The target was an EthD family reductase from unclassified Halobacteriales: MIKAVFHLDRKEGTDQSEFERYWQEDHAPIASEGVPGLLKYTISFPADVESAPFDGMAQLYFEDEAAAEEGLASEAMEEAVADVPNFADPDSVVDVVVEEHVQVDRT

The starting antibody Fv, numbered sequentially along each chain: VH: QVQLVQSGAEVKKPGASVKVSCKASGYTFTTYNISWVRQAPGQGLEWMGWINPKSGRTNYAQKLQGRVTMTTDTSTSTAYMELRSLRSDDTAVYYCARFHMFKATGLDLWGRGTLVTVSS VL: DIQMTQSPSSVSASVGDRVTITCRASQGIKHYFAWYQQKPGKAPKLLIYAIDWLKSGVPSRFSGSGSGTDFTLTISSLQPEDFATYYCQQHRPNTWTFGGGTKVEIK

Modelled complex:
Amino acid sequence: MIKAVFHLDRKEGTDQSEFERYWQEDHAPIASEGVPGLLKYTISFPADVESAPFDGMAQLYFEDEAAAEEGLASEAMEEAVADVPNFADPDSVVDVVVEEHVQVDRT
Amino acid sequence: QVQLVQSGAEVKKPGASVKVSCKASGYTFTTYNISWVRQAPGQGLEWMGWINPKSGRTNYAQKLQGRVTMTTDTSTSTAYMELRSLRSDDTAVYYCARFHMFKATGLDLWGRGTLVTVSS
Amino acid sequence: DIQMTQSPSSVSASVGDRVTITCRASQGIKHYFAWYQQKPGKAPKLLIYAIDWLKSGVPSRFSGSGSGTDFTLTISSLQPEDFATYYCQQHRPNTWTFGGGTKVEIK
Repeated sequence: MIKAVFHLDRKEGTDQSEFERYWQEDHAPIASEGVPGLLKYTISFPADVESAPFDGMAQLYFEDEAAAEEGLASEAMEEAVADVPNFADPDSVVDVVVEEHVQVDRT
Repeated sequence: QVQLVQSGAEVKKPGASVKVSCKASGYTFTTYNISWVRQAPGQGLEWMGWINPKSGRTNYAQKLQGRVTMTTDTSTSTAYMELRSLRSDDTAVYYCARFHMFKATGLDLWGRGTLVTVSS
Repeated sequence: DIQMTQSPSSVSASVGDRVTITCRASQGIKHYFAWYQQKPGKAPKLLIYAIDWLKSGVPSRFSGSGSGTDFTLTISSLQPEDFATYYCQQHRPNTWTFGGGTKVEIK
């Protein structure tokens, strides 16, 4: 399982609750509805945002590297990236593509 | 020190080729794409194309399709731009610059430029 | 390709003046829009990204605005170091276009 992991910081002057609302309600559907090959999409927020190194994190799951490359190069991903400045600092984006190795899963 | 260091000035004859290098330092080379932009004397900026160093994927300006090749060597953190079948109107300063596909921050770091002069 | 029409081509101004430069895209470019400053013999440098986000280290007298197809760079009080050529750019994935440039000169 391949994941594209993103974390970023909210737009200056925006409180954390509005940042979380916009991401989940207005931003996330762009990718969740349009990115080809996307298997799972999670958004995580720090339990204590004031002490955290970022304000929010996304994980996009793909079957393999080829699927991730295609999905991340898609028009829907282009639209998602274009929407980030509406709620977050574009320069704060940190991304990495990782291979996930599950050690346990009791969900 | 985050920087892009370009190869030196070149003088070429019409019909020749030129290959300009752009060495990155101070950041992880494969996290940013490299764009090439040229500027003829007294003129504006003209986008030539960009390359993703990790995948090798390229996008070229339509005007330059068939004459330009962009490559990278990740082991040396170096991008290359080759322009073939040179003409006098290819005389320009050639810049490399980086951008991030997912930041929407434009070209946030530029090389100093490489003057390529094409003259008979 | 998306055309970028930048105006004026030049402006003659004095220190302390407000300078406004405009750029129009031939079609929507979302937030894939940036402003650059270039001084003679130097590489361009990024001033503003994503329409109105100020690059770190750029003085607050620079600001960007706009939406859709119409964009504006404003210098609220021109300083001696601001005499330069300014370029707009669209950078939607696939093809990129610069505006023709605006030279800001000493009156």

Every structure and binding effect described here was predicted by computation, and none was measured.

## Design 1: VL P93R

The VL P93R variant was predicted to lose much of the starting design's affinity. P93, in CDR-L3, had rested against target E78. Arginine might seem a natural partner for glutamate, but no reliable complex emerged, so the loss had no visible cause. The starting design remained the incumbent.

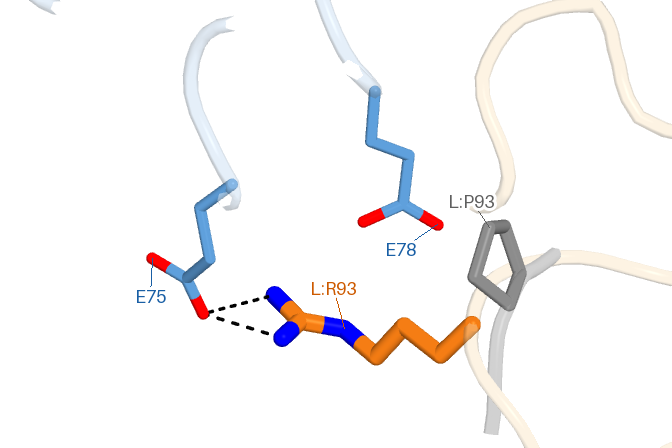
VL P93R near target E75 and E78, with the old side chain gray, the new one orange and target residues blue. These views use one predicted model apiece and draw its polar contacts as dashes; the description keeps to bonds found in a majority of the models.

## Design 2: VH R57P, VL Y49F

VH R57P with VL Y49F was flagged in the predictions as probably looser than the incumbent. Neither residue at VH 57 made steady target contact. At framework position VL 49, phenylalanine still packed against target P90 and D91 but, lacking a hydroxyl, gave up the hydrogen bond to D89. The salt bridge from VH K103 to target D91 also disappeared. These polar losses may explain the decline, and neither replacement was kept.

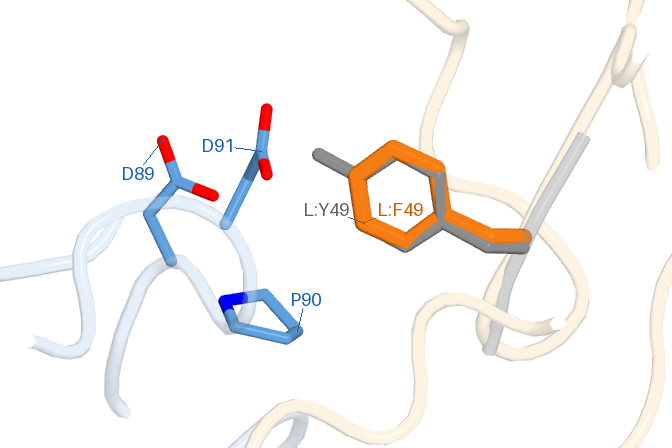
VL Y49F beside target D89, P90 and D91.

## Design 3: VH H100Y, F102Y, T105S, VL H31D

The binder with VH H100Y, F102Y and T105S plus VL H31D fell far short of the incumbent in predicted binding. VH H100 had hydrogen-bonded to target D95, F102 had nestled among F6, L72, M77, V81 and D95, and T105 had touched P90 and D91. VL H31 had bonded to the target's A82 backbone and touched P85. With four contacts altered and no dependable pose, the blame could not be divided.

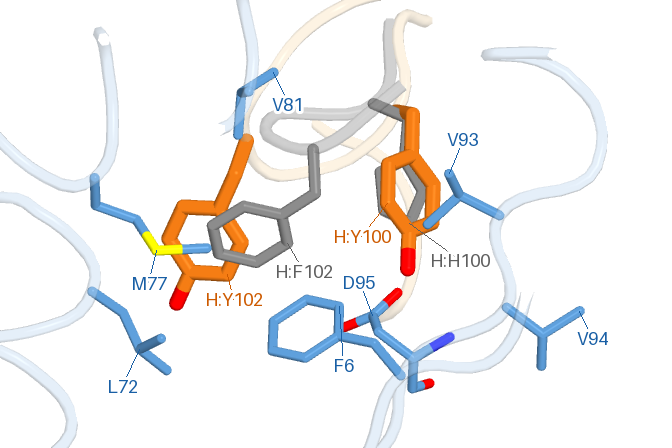
VH F102Y and H100Y, overlaid on the earlier design's pose, with target F6, L72, M77, V81 and D95.

## Design 4: VL Y32L, W53Y, R92F, P93R

Together, VL Y32L, W53Y, R92F and P93R were predicted to improve binding. In CDR-L2, Y53 kept most of tryptophan's packing and added hydrogen bonds to the backbone of target P85 and A88. VL R93 bonded through its backbone to target E78 and formed a salt bridge with E79.

There were costs. VL L32 touched only target A82, giving up tyrosine's contacts with E78 and V81, and VL F92 lost arginine's salt bridge to E78. Elsewhere, VH S55 and R57 reached target E69 and A73, VH K103 lost its bridge to D91, and VL H31 switched its hydrogen bond from the target's A82 backbone to N86.

All four replacements entered the new incumbent, with none individually credited. Since P93R had fared badly alone, its effect apparently depended on the accompanying changes.

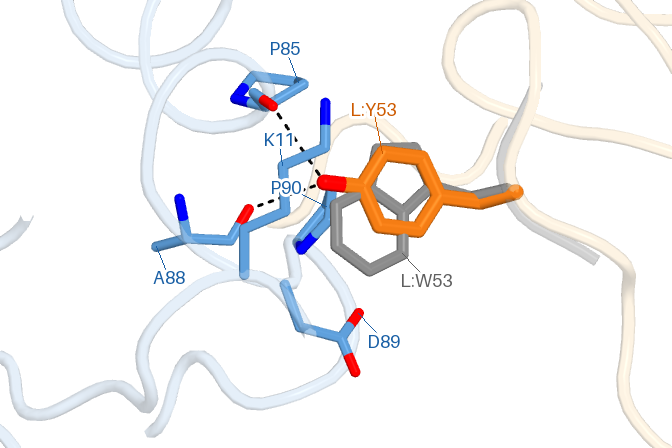
VL W53Y among target K11, P85, A88, D89 and P90.

## Design 5: VH H100W, VL H31Q

The variant carrying VH H100W and VL H31Q was expected to lose a great deal of affinity. The histidines had hydrogen-bonded to target D95 and N86, respectively. Tryptophan's bulk or glutamine's different reach could have disturbed those bonds, but the complex was too uncertain to tell.

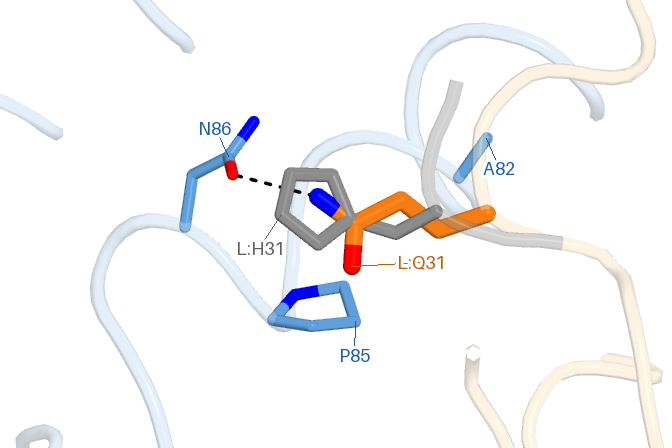
VL H31Q near target A82, P85 and N86.

## Design 6: VH K103I

VH K103I was predicted to bind far more loosely than the incumbent. The lysine, in CDR-H3, had packed against target V93, and isoleucine yielded no convincing pose. This single replacement suggested that a hydrophobic contact was not enough here: lysine's flexibility, or its charge near target D91, may have mattered even without a steady salt bridge.

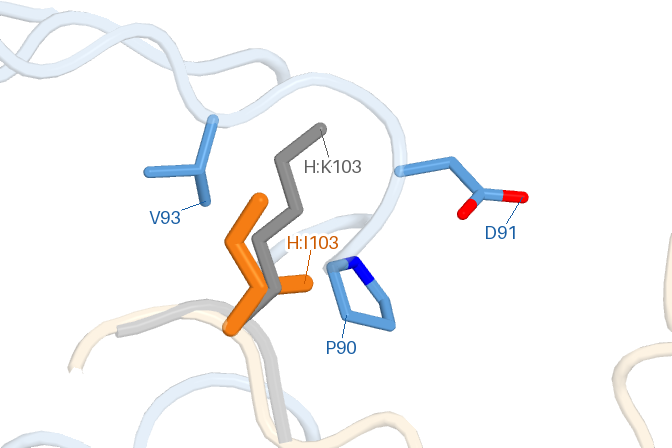
VH K103I near target P90, D91 and V93.

## Design 7: VH S55T

The binder with VH S55T roughly matched the incumbent in predicted affinity. Both small hydroxyl side chains in CDR-H2 touched target E69. The salt bridge from VH R57 to that glutamate vanished without an evident net penalty. Serine was retained.

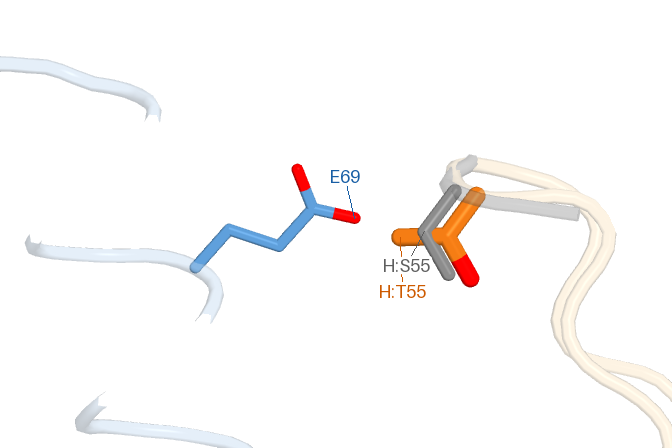
VH S55T beside target E69.

## Design 8: VH F102Y, VL Y49R

VH F102Y with VL Y49R severely impaired predicted binding, and no credible complex was found. Tyrosine would bring a hydroxyl into the largely nonpolar target patch around F6, L72, M77 and V81, while arginine removed the ring lying against target P90 and D91. Either could have been costly.

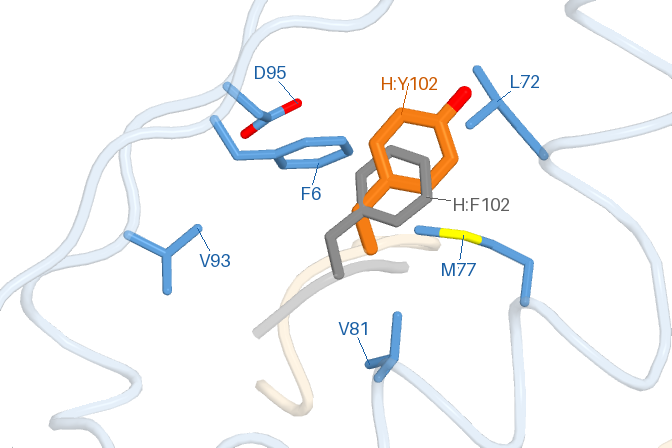
VH F102Y among target F6, L72, M77, V81, V93 and D95.

## Design 9: VH T105V, VL L32E

The VH T105V, VL L32E variant was predicted to lose affinity heavily. The local contacts survived, with valine against target P90 and D91 and glutamate against A82, but VH S55 and R57 lost their hold on target E69 and A73. A new negative charge near target E78 was a plausible liability, although the loss of threonine's hydroxyl could also have contributed.

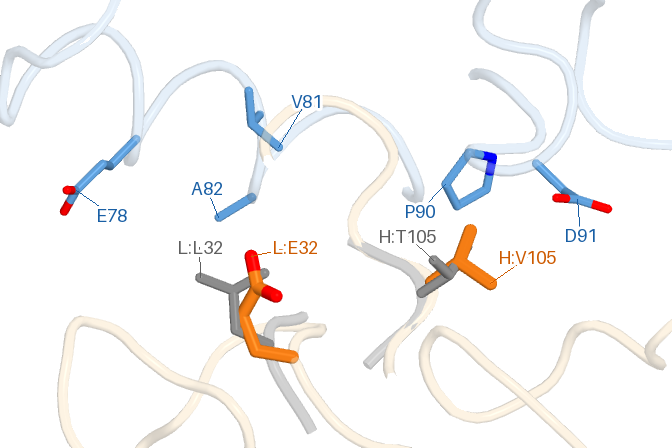
VH T105V and VL L32E with target E78, V81, A82, P90 and D91.

## Design 10: VH M101K, F102M

VH M101K with F102M was predicted to bind more loosely than the incumbent. Position 101 only grazed the target with either side chain. Methionine at 102 kept most of phenylalanine's partners but lost target V81, perhaps filling the patch less fully. VH K103 gained a bond to the target's V93 backbone and VH A104 touched P90, while the CDR-H2 contacts disappeared. The pair was dropped.

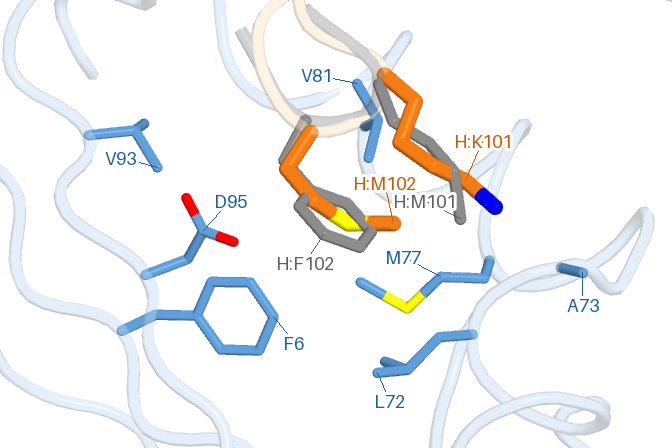
VH F102M and M101K with target F6, L72, A73, M77, V81 and D95.

## Design 11: VH S55N, VL L32I, Y53F, H91N

The binder with VH S55N and VL L32I, Y53F and H91N was predicted to underperform the incumbent badly. VL F53, with no hydroxyl, lost both hydrogen bonds to the target backbone and the packing on P85. VL I32 drew away from target A82, VH N55 only brushed E69, and VL 91 stayed marginal. A new bond from VL N94 to target E78 apparently could not offset these scattered losses.

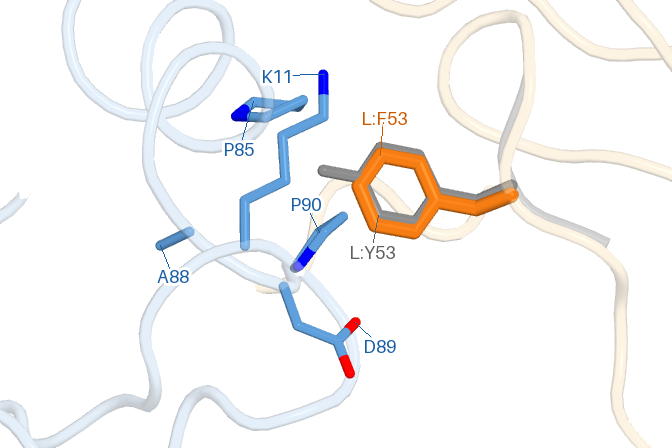
VL Y53F among target K11, P85, A88, D89 and P90.

## Design 12: VH F102V, VL Y53W

Combining VH F102V and VL Y53W greatly weakened predicted binding. The short valine still touched target F6, V81 and D95 but no longer reached L72 or M77. Tryptophan packed on the target's 88–90 loop without tyrosine's backbone hydrogen bonds, and the CDR-H2 contacts were lost too. Both replaced sites looked poorer, so neither alone could be blamed.

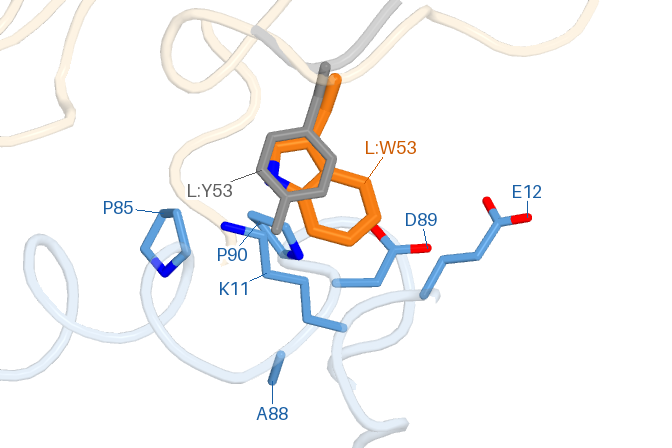
VL Y53W near target K11, E12, P85, A88, D89 and P90.

## Design 13: VH R57S, F102L, K103V, VL Y53L

The variant with VH R57S, F102L and K103V plus VL Y53L was expected to lose much of its affinity. It removed the arginine bridging to target E69, the lysine against V93 and two extensively packed aromatic rings. No trustworthy pose remained to show which mattered, though K103V echoed the earlier exchange of lysine for a branched hydrophobe.

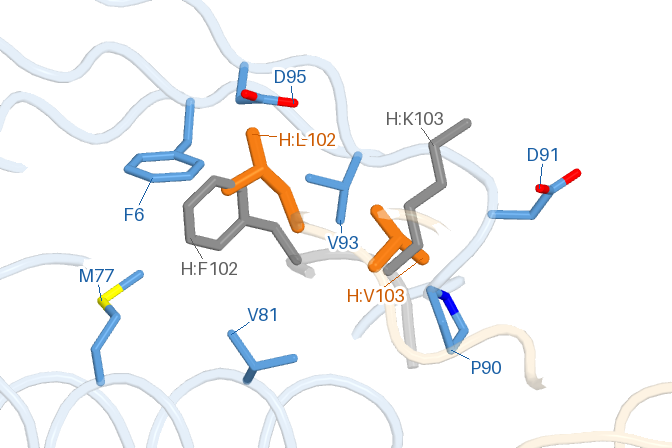
VH F102L and K103V, overlaid on the earlier design's pose, with target F6, M77, V81, D91, V93 and D95.

## Design 14: VL K30F, Y49I, Y53F, R93K

The combination of VL K30F, Y49I, Y53F and R93K was flagged in the predictions as probably far looser than the incumbent. K30 had touched target A82, both tyrosines had packed on P90, and R93 had bridged to E79. Lysine preserved the charge at 93, whereas F53 again lacked the hydroxyl. Without a settled pose, the cause stayed unresolved.

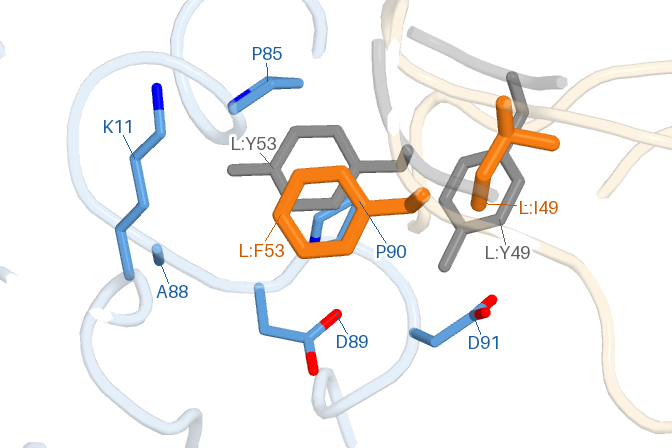
VL Y53F and Y49I with target K11, P85, A88, D89, P90 and D91.

## Design 15: VL H31N

The binder with VL H31N was predicted to outbind the incumbent. In CDR-L1, asparagine kept histidine's packing on target P85 and hydrogen bond to N86, and restored the bond to the A82 backbone. Its compact amide, both donor and acceptor, probably suited the two partners at once. Although VL R93 lost some packing on target E79, this design became the incumbent.

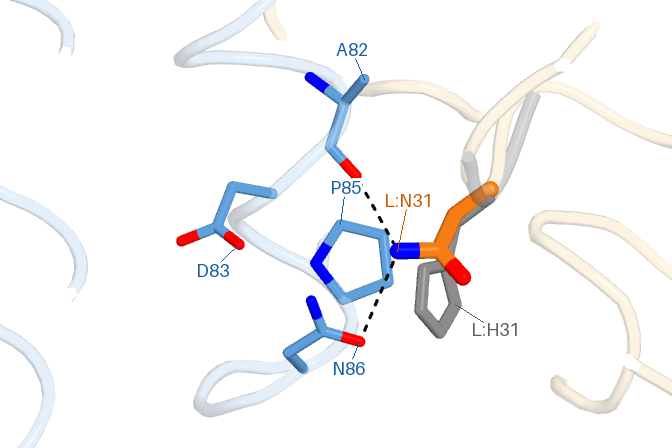
VL H31N beside target A82, D83, P85 and N86.

## Design 16: VH S55P, H100F, VL N31S, L32S

VH S55P and H100F with VL N31S and L32S sharply reduced predicted binding, leaving no reliable pose. At VH 100, phenylalanine could not supply histidine's hydrogen bond to target D95, and proline altered the VH contact with E69. The short VL serines may have fallen short of target E78, A82 and N86. None was carried forward.

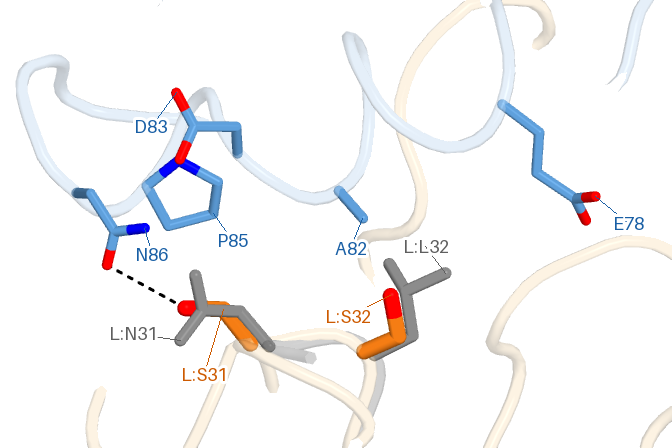
VL N31S and L32S near target E78, A82, D83, P85 and N86.

## Design 17: VH M101Q, VL I29V

The VH M101Q, VL I29V variant was predicted to gain affinity. Methionine had packed on target A73, whereas glutamine's amide hydrogen-bonded to the L72 backbone. VL 29 made no steady target contact before or after, and VL Y49 and Y53 lost their contacts with target D91 and K11, respectively. The new bond was the more visible explanation, though an indirect effect of valine remained possible. Both replacements joined the incumbent.

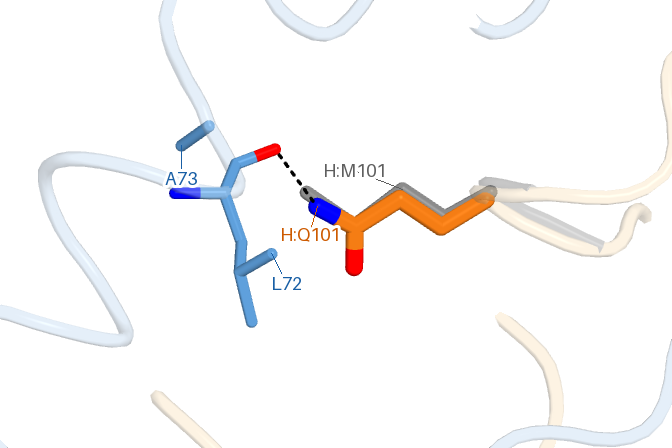
VH M101Q beside target L72 and A73.

## Design 18: VH Q101M, VL R93N

VH Q101M with VL R93N was flagged in the predictions as probably weaker than the incumbent. Methionine lost the bond to the target's L72 backbone and only skimmed L72 and V81. Asparagine kept the backbone bond to target E78 but lost arginine's packing on E75 and salt bridge to E79. Either loss could account for the decline.

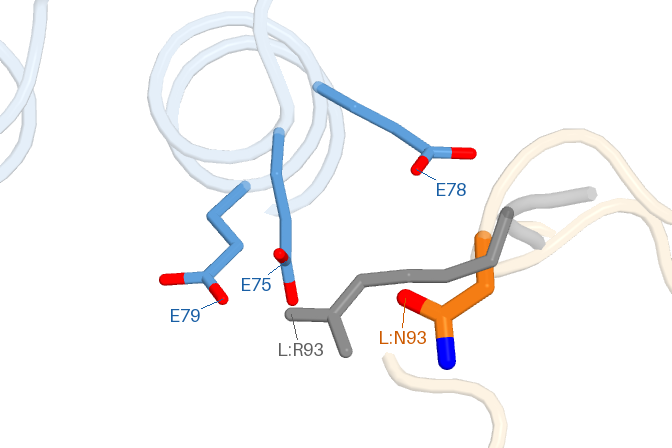
VL R93N near target E75, E78 and E79.

## What the predictions favored

Design 17 was the best overall, with a confidently modelled interface and far stronger predicted binding than the start. It carried VH M101Q and VL I29V, H31N, Y32L, W53Y, R92F and P93R.

Its sequence: VH: QVQLVQSGAEVKKPGASVKVSCKASGYTFTTYNISWVRQAPGQGLEWMGWINPKSGRTNYAQKLQGRVTMTTDTSTSTAYMELRSLRSDDTAVYYCARFHQFKATGLDLWGRGTLVTVSS VL: DIQMTQSPSSVSASVGDRVTITCRASQGVKNLFAWYQQKPGKAPKLLIYAIDYLKSGVPSRFSGSGSGTDFTLTISSLQPEDFATYYCQQHFRNTWTFGGGTKVEIK

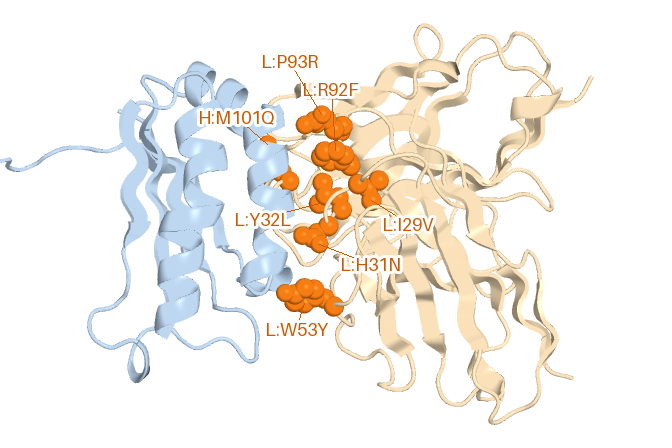
The final complex, with the target pale blue, the binder pale orange and side chains differing from the start as orange spheres.

In CDR-H3, the predictions favored phenylalanine at VH 102 against target F6, L72, M77 and V81, surrounded by polar residues: H100 bonding to target D95, Q101 to the L72 backbone, K103 lying against V93 and T105 against P90 and D91. VH S55 and R57 engaged target E69, and threonine was tolerated at 55.

In VL, they favored hydrogen bonds to the target backbone, from N31 to A82 and from Y53 to P85 and A88. VL L32 and F92 packed on target E78, VL Y49 on P90, and VL R93 met E79 with a positive charge, an arginine that was favored only alongside other changes.

They argued against isoleucine at VH 103 and against installing VL R93 alone in the starting design. Every design that replaced VH H100 or F102, VL Y49 or the acquired VL Y53 also fared worse, as did the one with glutamate at VL 32, but those warnings all came from combined replacements.